Designing a minibinder against a toxin-activating lysine-acyltransferase

The site on this Enterobacteriaceae acyltransferase posed a problem of mixed chemistry. Much of it was a helical surface of small and hydrophobic residues, calling for closely fitted nonpolar side chains, while charged groups and exposed backbone along its edges needed polar partners. The binder was an 85-residue miniprotein. All structures and outcomes here were computed, and none was measured in an experiment.

Target sequence, possibly one domain of the enzyme: MSIQYWRKKDEQKAMQLGAISSVIARHPVYGHYPANWLGAWIFNALEHQQAYVHFRSGLPVGFMTWAFLQEETLARLIYSDYVLHWSEWSEGDYLWLVDFCMLEALPEPELIELLSTVFAGYRTVYWCSRQAASQTIYRLHIDRRRLATIDSKRFVELLGQPTHESAS

Starting binder: MSFSFFEDLSEGGFSSEEFRVAYELFMEILEEAKKKGYTFREFPKFLLEKVEELLNNSNDEYKELYAFMIKGLKEFLKELKELDS

Backbone model:
């Protein structure tokens, strides 16, 4: 990073990285990830300004990152251990929650409120658990605050069709 | 125990330049940790060791910054040790 380009957005990025790093280090699962994991999954999100830190009483207690994915990339991510390239984080129309890490689990109403606030103005956000056995896709309709689940095979079949009230 | 690598720097009254120095140091040492295969639980200890080297072996104008970082990292490592109980 050059001295000429250390701006307020760079300080913002650094503050987010620090907060995210402190959450990861405390987390019983994320804390055991290798350090190179940050480069693969956090730095690109920060460079795209697609990260959010959740605070309680002024303390960082969680974070999330997201991407706007094309259909093929999303399908690849669901079916494999695919690592997004930097350019893929903002290439498509599917708002995908890449990482969601909380030191304490949020009750579903709080989760819905948080996601609906962070993603205000978007129609739908999608995610799945990063745990190995999950074959379920979660879908949240932002405006309607409606959370649903979709089988991953069904979801991939639906990729490439018009989405989100596309038939109306 | 409230620890955020760079939020604590802001509360300590450090300048934007000092913020940048801390950030660049964090990133540089993180690259070394990646090459060594450390987990992120192990990274704060590695970072502490490297900053202590800088404080002890450098005629560096950022010694107050390093001392502040060391204090925060020591408190954080104590918390992490308790979590691993």
């Amino acid at each position: 990073m050059s001295i000429q380009y250390w701006r307020k957005k760079d300080e913002q990025k650094a503050m987010q990285l620090g907060a995210i790093s402190s959450v990861i280090a405390r987390h019983p699962v994320y804390g055991h990830y290798p350090a190179n994991w940050l480069g693969a999954w956090i730095f690109n999100a920060l460079e795209h300004q697609q990260a959010y830190v959740h605070f309680r009483s002024g303390l960082p207690v969680g974070f999330m990152t997201w991407a706007f994915l094309q259909e093929e990339t999303l399908a690849r991510l669901i079916y494999s251990d695919y690592v997004l390239h930097w350019s893929e984080w903002s290439e498509g129309d599917y708002l995908w929650l890449v990482d969601f890490c909380m030191l304490e689990a949020l009750p579903e109403p709080e989760l819905i409120e948080l996601l609906s606030t962070v993603f205000a103005g978007y129609r739908t956000v999608y995610w799945c658990s990063r745990q190995a056995a999950s074959q379920t896709i979660y879908r949240l309709h932002i405006d309607r605050r409606r959370l649903a689940t979709i089988d991953s095979k069904r979801f991939v079949e639906l990729l490439g069709q018009p989405t989100h009230e596309s038939a109306s | 125990m409230s620890f955020s690598f760079f939020e604590d720097l802001s509360e300590g009254g450090f300048s934007s330049e000092e913020f940048r120095v801390a950030y660049e140091l964090f990133m540089e040492i993180l690259e070394e940790a990646k090459k060594k295969g450390y987990t992120f639980r192990e990274f704060p200890k590695f970072l502490l060791e490297k900053v202590e080297e800088l404080l002890n072996n450098s005629n560096d104008e950022y010694k107050e910054l390093y001392a502040f970082m060391i204090k925060g990292l020591k408190e954080f490592l104590k918390e992490l040790k308790e979590l691993d109980s």

Each mutant was compared with its parent, the best design up to that point, and its replacements were discarded unless it improved on that parent.

Replacing two binder residues, M27V and L80A, gave a large predicted loss. Met27 in helix 2 had reached the target's Phe43, and Leu80 in helix 4 had rested against the target's Arg26. Neither shorter side chain kept a steady contact, and the salt bridge from binder Glu79 to Arg26 also disappeared. Lost reach was a likely cause, though the blame could not be divided between the replacements.

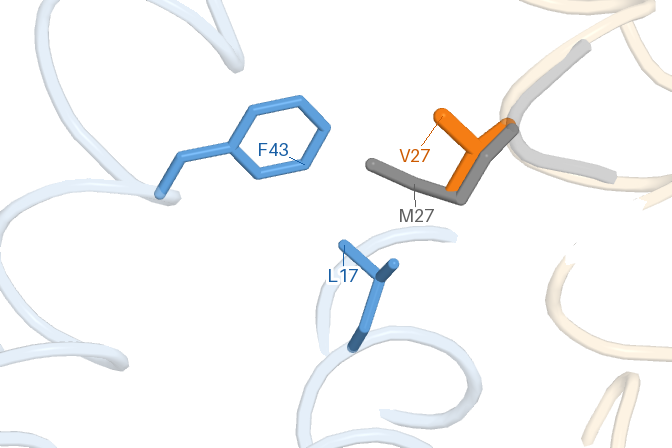
M27V near target Leu17 and Phe43, with the old side chain in gray, the new one in orange and target residues in blue. These views use one predicted model apiece and draw its polar contacts as dashes; the text follows the consensus of the predictions, so the two can differ.

F76L, in binder helix 4, produced a predicted gain. The phenylalanine had touched target Ser22, Ala25 and Arg26, whereas leucine touched only Arg26. Near the binder's N-terminus, however, Ser4 now met target Pro60, Phe5 met Ser22 and Glu7 met Phe55. Removing the ring may have let that segment settle against the target. This mutant became the parent.

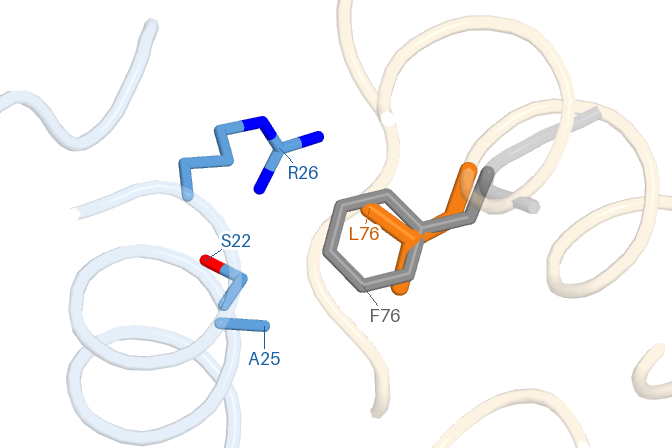
F76L with target Ser22, Ala25 and Arg26.

With M27Y, the result was a large predicted loss. Tyrosine still reached target Phe43, but binder Phe5 came away from target Gly18, Ser21 and Ser22. A rigid ring may have been harder to accommodate than flexible methionine, shifting the binder enough to disturb a distant contact.

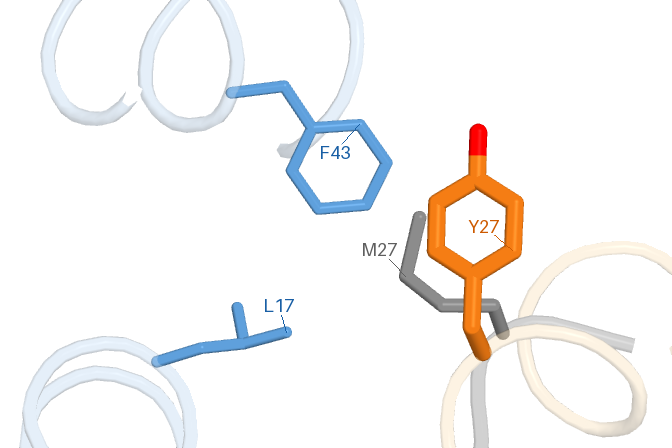
M27Y with target Leu17 and Phe43.

F6L, in the binder's N-terminal loop, led to a predicted loss. Phe6 had covered target Ala14, Met15 and Gly18, and leucine retained only Gly18. Neighbouring Ser4 and Phe5 also gave up contacts. Alanine and glycine leave a flat patch on a helix, which a broad ring probably covered better than a branched chain.

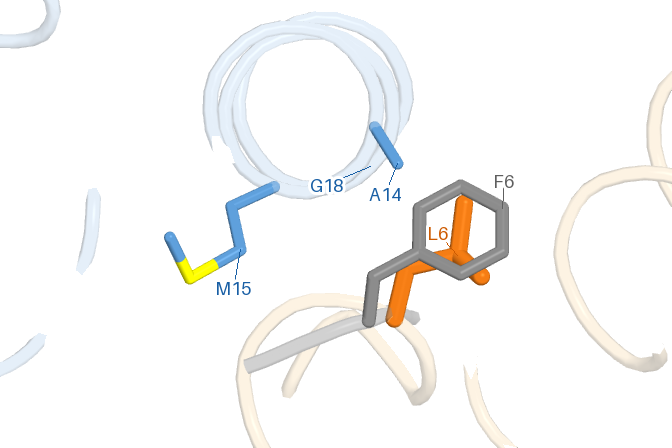
F6L with target Ala14, Met15 and Gly18.

The outcome for L80I was a predicted loss. The side chain moved from target Arg26 to Ala25, and a new hydrogen bond from the backbone of binder Phe3 to target Ser22 did not compensate. Leucine, which branches farther from the backbone, may have been better shaped to lie along the arginine's aliphatic stem.

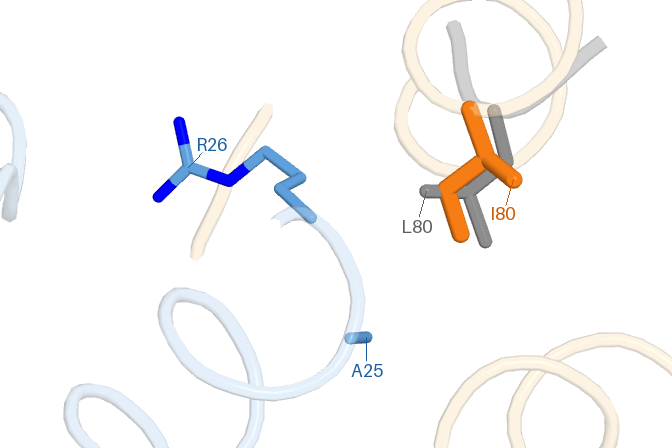
L80I with target Ala25 and Arg26.

Together, F6Y and E7D brought a predicted loss. Tyrosine kept the contacts with target Ala14, Met15 and Gly18, but the shorter Asp7 in helix 1 only grazed target Phe55. Binder Phe3 gained a contact with target Leu59, while Phe5 left Gly18, Ser21 and Ser22. Either the added hydroxyl or the shortened acid could have unsettled this segment.

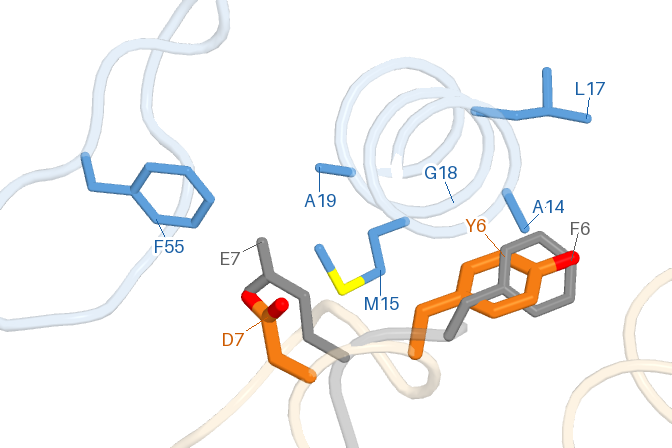
F6Y and E7D with target residues including Ala14, Met15, Gly18 and Phe55.

Combining Y23T with E79H caused a large predicted loss. In binder helix 2, threonine still touched target Trp6 and Ala14, although it offered less surface than tyrosine. In helix 4, histidine stayed against target Arg26 but, lacking a negative charge, could not maintain the salt bridge. Binder Phe3 picked up contacts with Ser22 and Arg26, to no overall benefit. Either replacement could have been responsible.

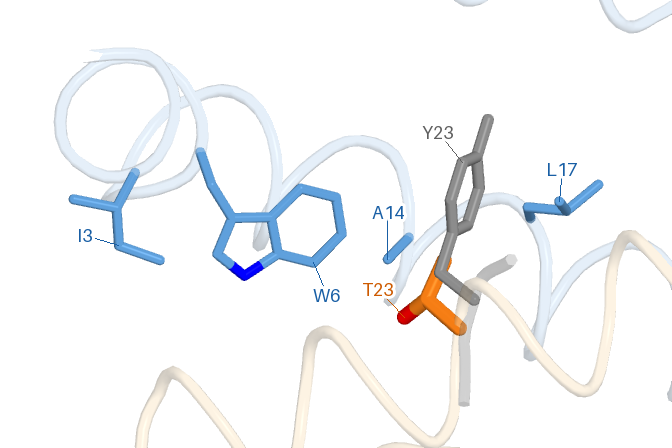
Y23T with target Ile3, Trp6, Ala14 and Leu17.

For R41F with L76V, the predicted loss was large. In the parent, Arg41 of helix 3 had hydrogen-bonded to the backbone of target Ala25, His27 and Gly31, and Leu76 had touched Arg26. The mutant could not be placed reliably on the target, so its contacts were unknown. A phenylalanine side chain cannot donate hydrogen bonds as arginine does, which was a plausible explanation, but the valine may also have contributed.

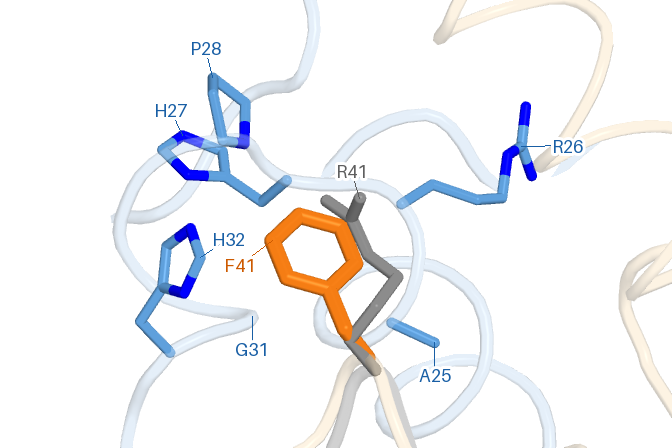
R41F with target residues including Ala25, His27 and Gly31.

Introducing two tryptophans, Y38W and L83W, resulted in a predicted loss. Binder loop residue 38 kept its backbone hydrogen bond to target Ala35, a bond that needs no particular side chain. Trp83 in helix 4 did not hold the contact that leucine had made with target Arg26, and binder Lys34 parted from Ala35. The extra bulk apparently found no useful surface, though neither replacement was tested alone.

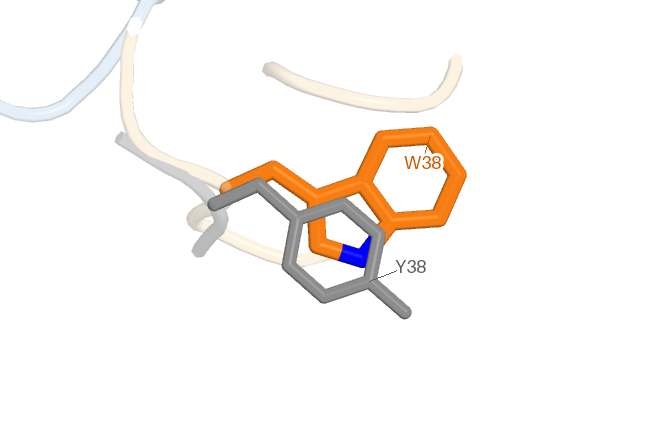
Y38W, with no target residue close enough to be drawn.

L76Q and E79S jointly gave a predicted loss. Both parent residues had lain against target Arg26. Glutamine merely brushed target Ser22, and serine made little contact with Arg26 and no salt bridge. Binder Ser4 and Phe5 lost contacts too. The pair stripped both nonpolar cover and charge pairing from the arginine, and either could have mattered.

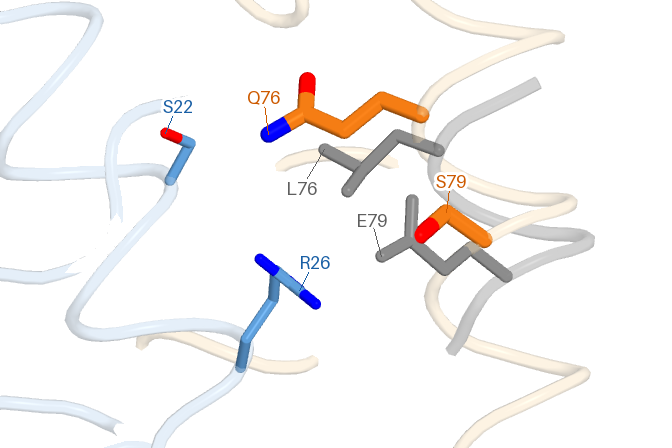
L76Q and E79S with target Ser22 and Arg26.

A large predicted loss followed F19S, in binder helix 2. Phe19 had spanned target Trp6, Glu11, Ala14 and Met15, while serine hardly reached Trp6. Binder Phe5 also let go of target Ser22, and Glu7 of Phe55. A small polar residue probably left too little hydrophobic bulk to support this end of the interface.

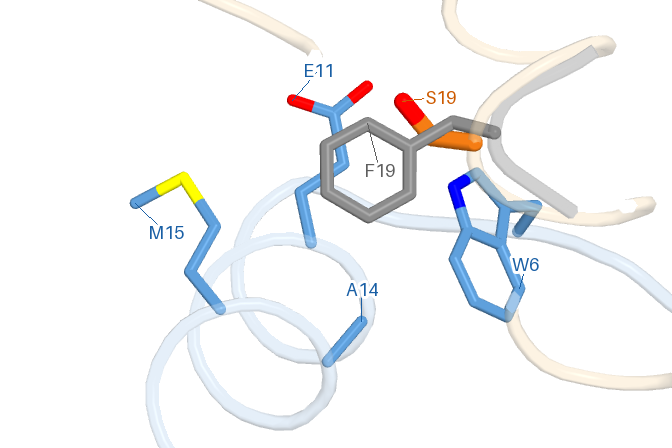
F19S with target Trp6, Glu11, Ala14 and Met15.

F40I, in binder helix 3, yielded a predicted gain. Phe40 had sat among target Ile24, Gly31, Tyr33, Pro34, Ala35, Trp37 and Leu38. Isoleucine kept the hydrophobic partners Ile24, Tyr33, Trp37 and Leu38. Its backbone hydrogen bond to Tyr33 survived and the one to Gly31 did not, while binder Arg41 came to rest against Gly31. The more compact side chain may have fitted this pocket with less crowding. The mutant became the parent.

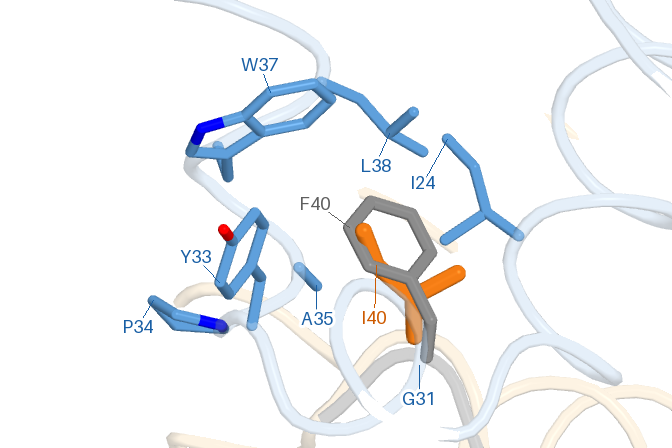
F40I with target residues including Ile24, Tyr33, Trp37 and Leu38.

Pairing L30M with L83V ended in a predicted loss. Leu30 in binder helix 2 had bridged target Leu38 and Phe43, but methionine touched only Leu38. Valine at position 83 remained against target Arg26. Binder Phe19 and Ile40 also lost their contacts with target Trp6 and Trp37, respectively. The visible changes pointed toward position 30, without isolating it.

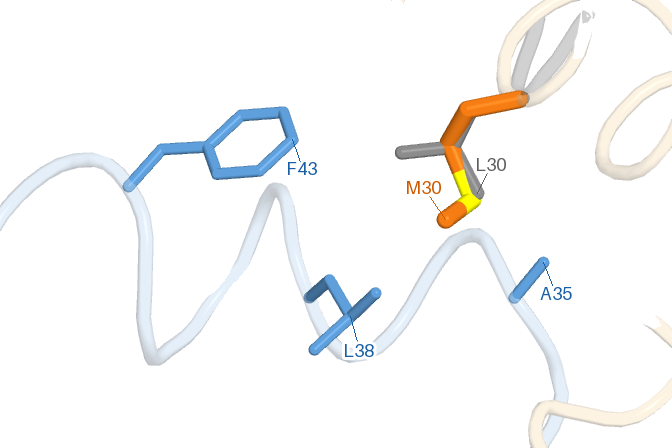
L30M with target Ala35, Leu38 and Phe43.

F19I together with S58T registered a predicted gain. Of the target residues that Phe19 had touched in the parent, isoleucine kept only Glu11, but binder Ser16 formed a new hydrogen bond to target Trp6. Binder loop position 58 had no steady target contact before or after. Isoleucine may have preserved hydrophobic bulk that serine lacked while letting Ser16 approach, although an indirect effect of Thr58 could not be excluded. Both replacements passed into the new parent.

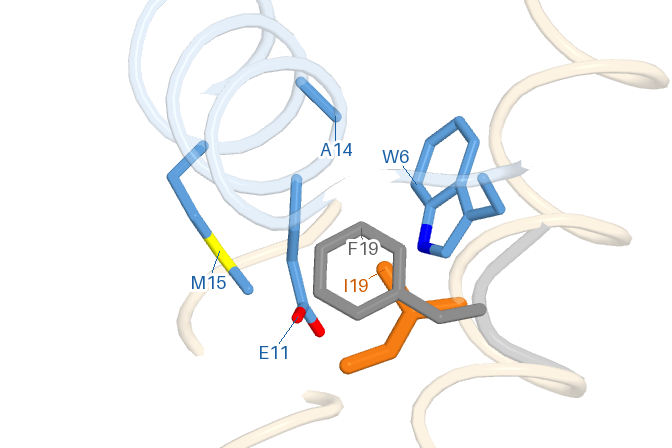
F19I with target Trp6, Glu11, Ala14 and Met15.

F5V, in the binder's N-terminal loop, came out as a predicted loss. Phe5 had lain across target Gly18, Ser21 and Ser22, and valine made no lasting contact. Binder Ser2 also lost its hydrogen bond to target Arg26 and its contact with Leu59, while Tyr23 gained a contact with target Leu17. The ring probably helped hold the loop against this shallow surface.

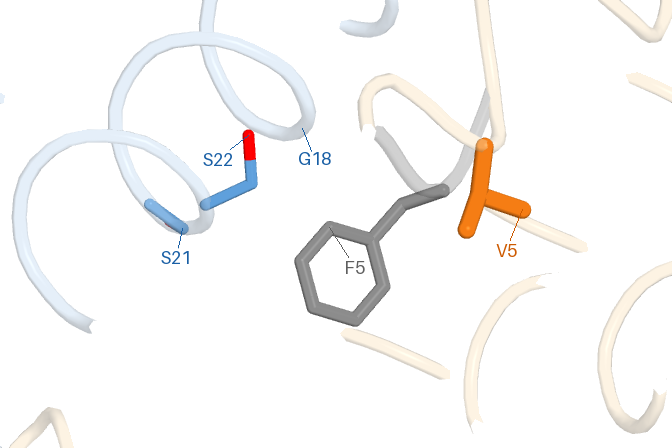
F5V with target Gly18, Ser21 and Ser22.

The best design carried F19I, F40I, S58T and F76L. It showed a large predicted gain over the starting binder, and its interface was modelled with confidence.

Final binder: MSFSFFEDLSEGGFSSEEIRVAYELFMEILEEAKKKGYTIREFPKFLLEKVEELLNNTNDEYKELYAFMIKGLKELLKELKELDS

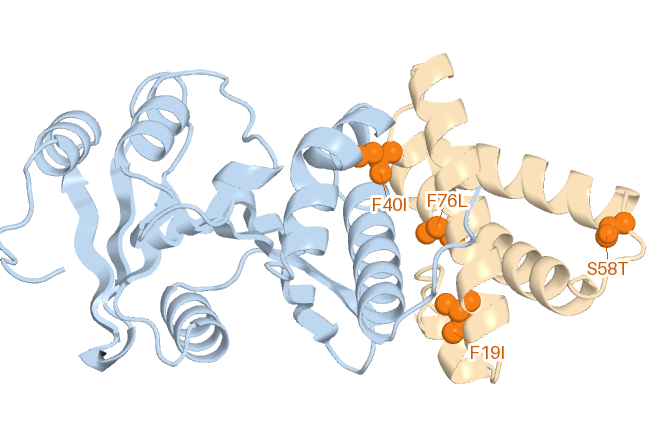
The whole final complex, with the target in pale blue, the binder in pale orange and the side chains that differ from the start as orange spheres.

Overall, the predictions favored aromatic rings on the target's flat patches and aliphatic side chains at several other interface positions. Phenylalanines at binder positions 5 and 6 covered the target helix from Ala14 to Ser22, and smaller side chains at either position were disfavored. Isoleucine suited position 40, in the pocket lined by target Ile24, Tyr33, Trp37 and Leu38. Leucine was preferred to phenylalanine at 76, even though it held no steady target contact in the final model. Position 19 appeared to need hydrophobic bulk, though not necessarily a ring, beside the hydrogen bonds from binder Ser16 to target Trp6 and Glu11. Methionine was the best residue tried at 27, against target Phe43, and leucine the best at 80, against target Arg26.

On the weaker evidence of double mutants, the predictions also favored keeping binder Tyr23 and Leu30 on the hydrophobic surface, Arg41 bonded to the target backbone, and Glu79 and Leu83 against target Arg26. The changes to avoid were a ring at 27, serine at 19, and those that loosened the binder's N-terminal loop or left Arg26 without its acidic partner.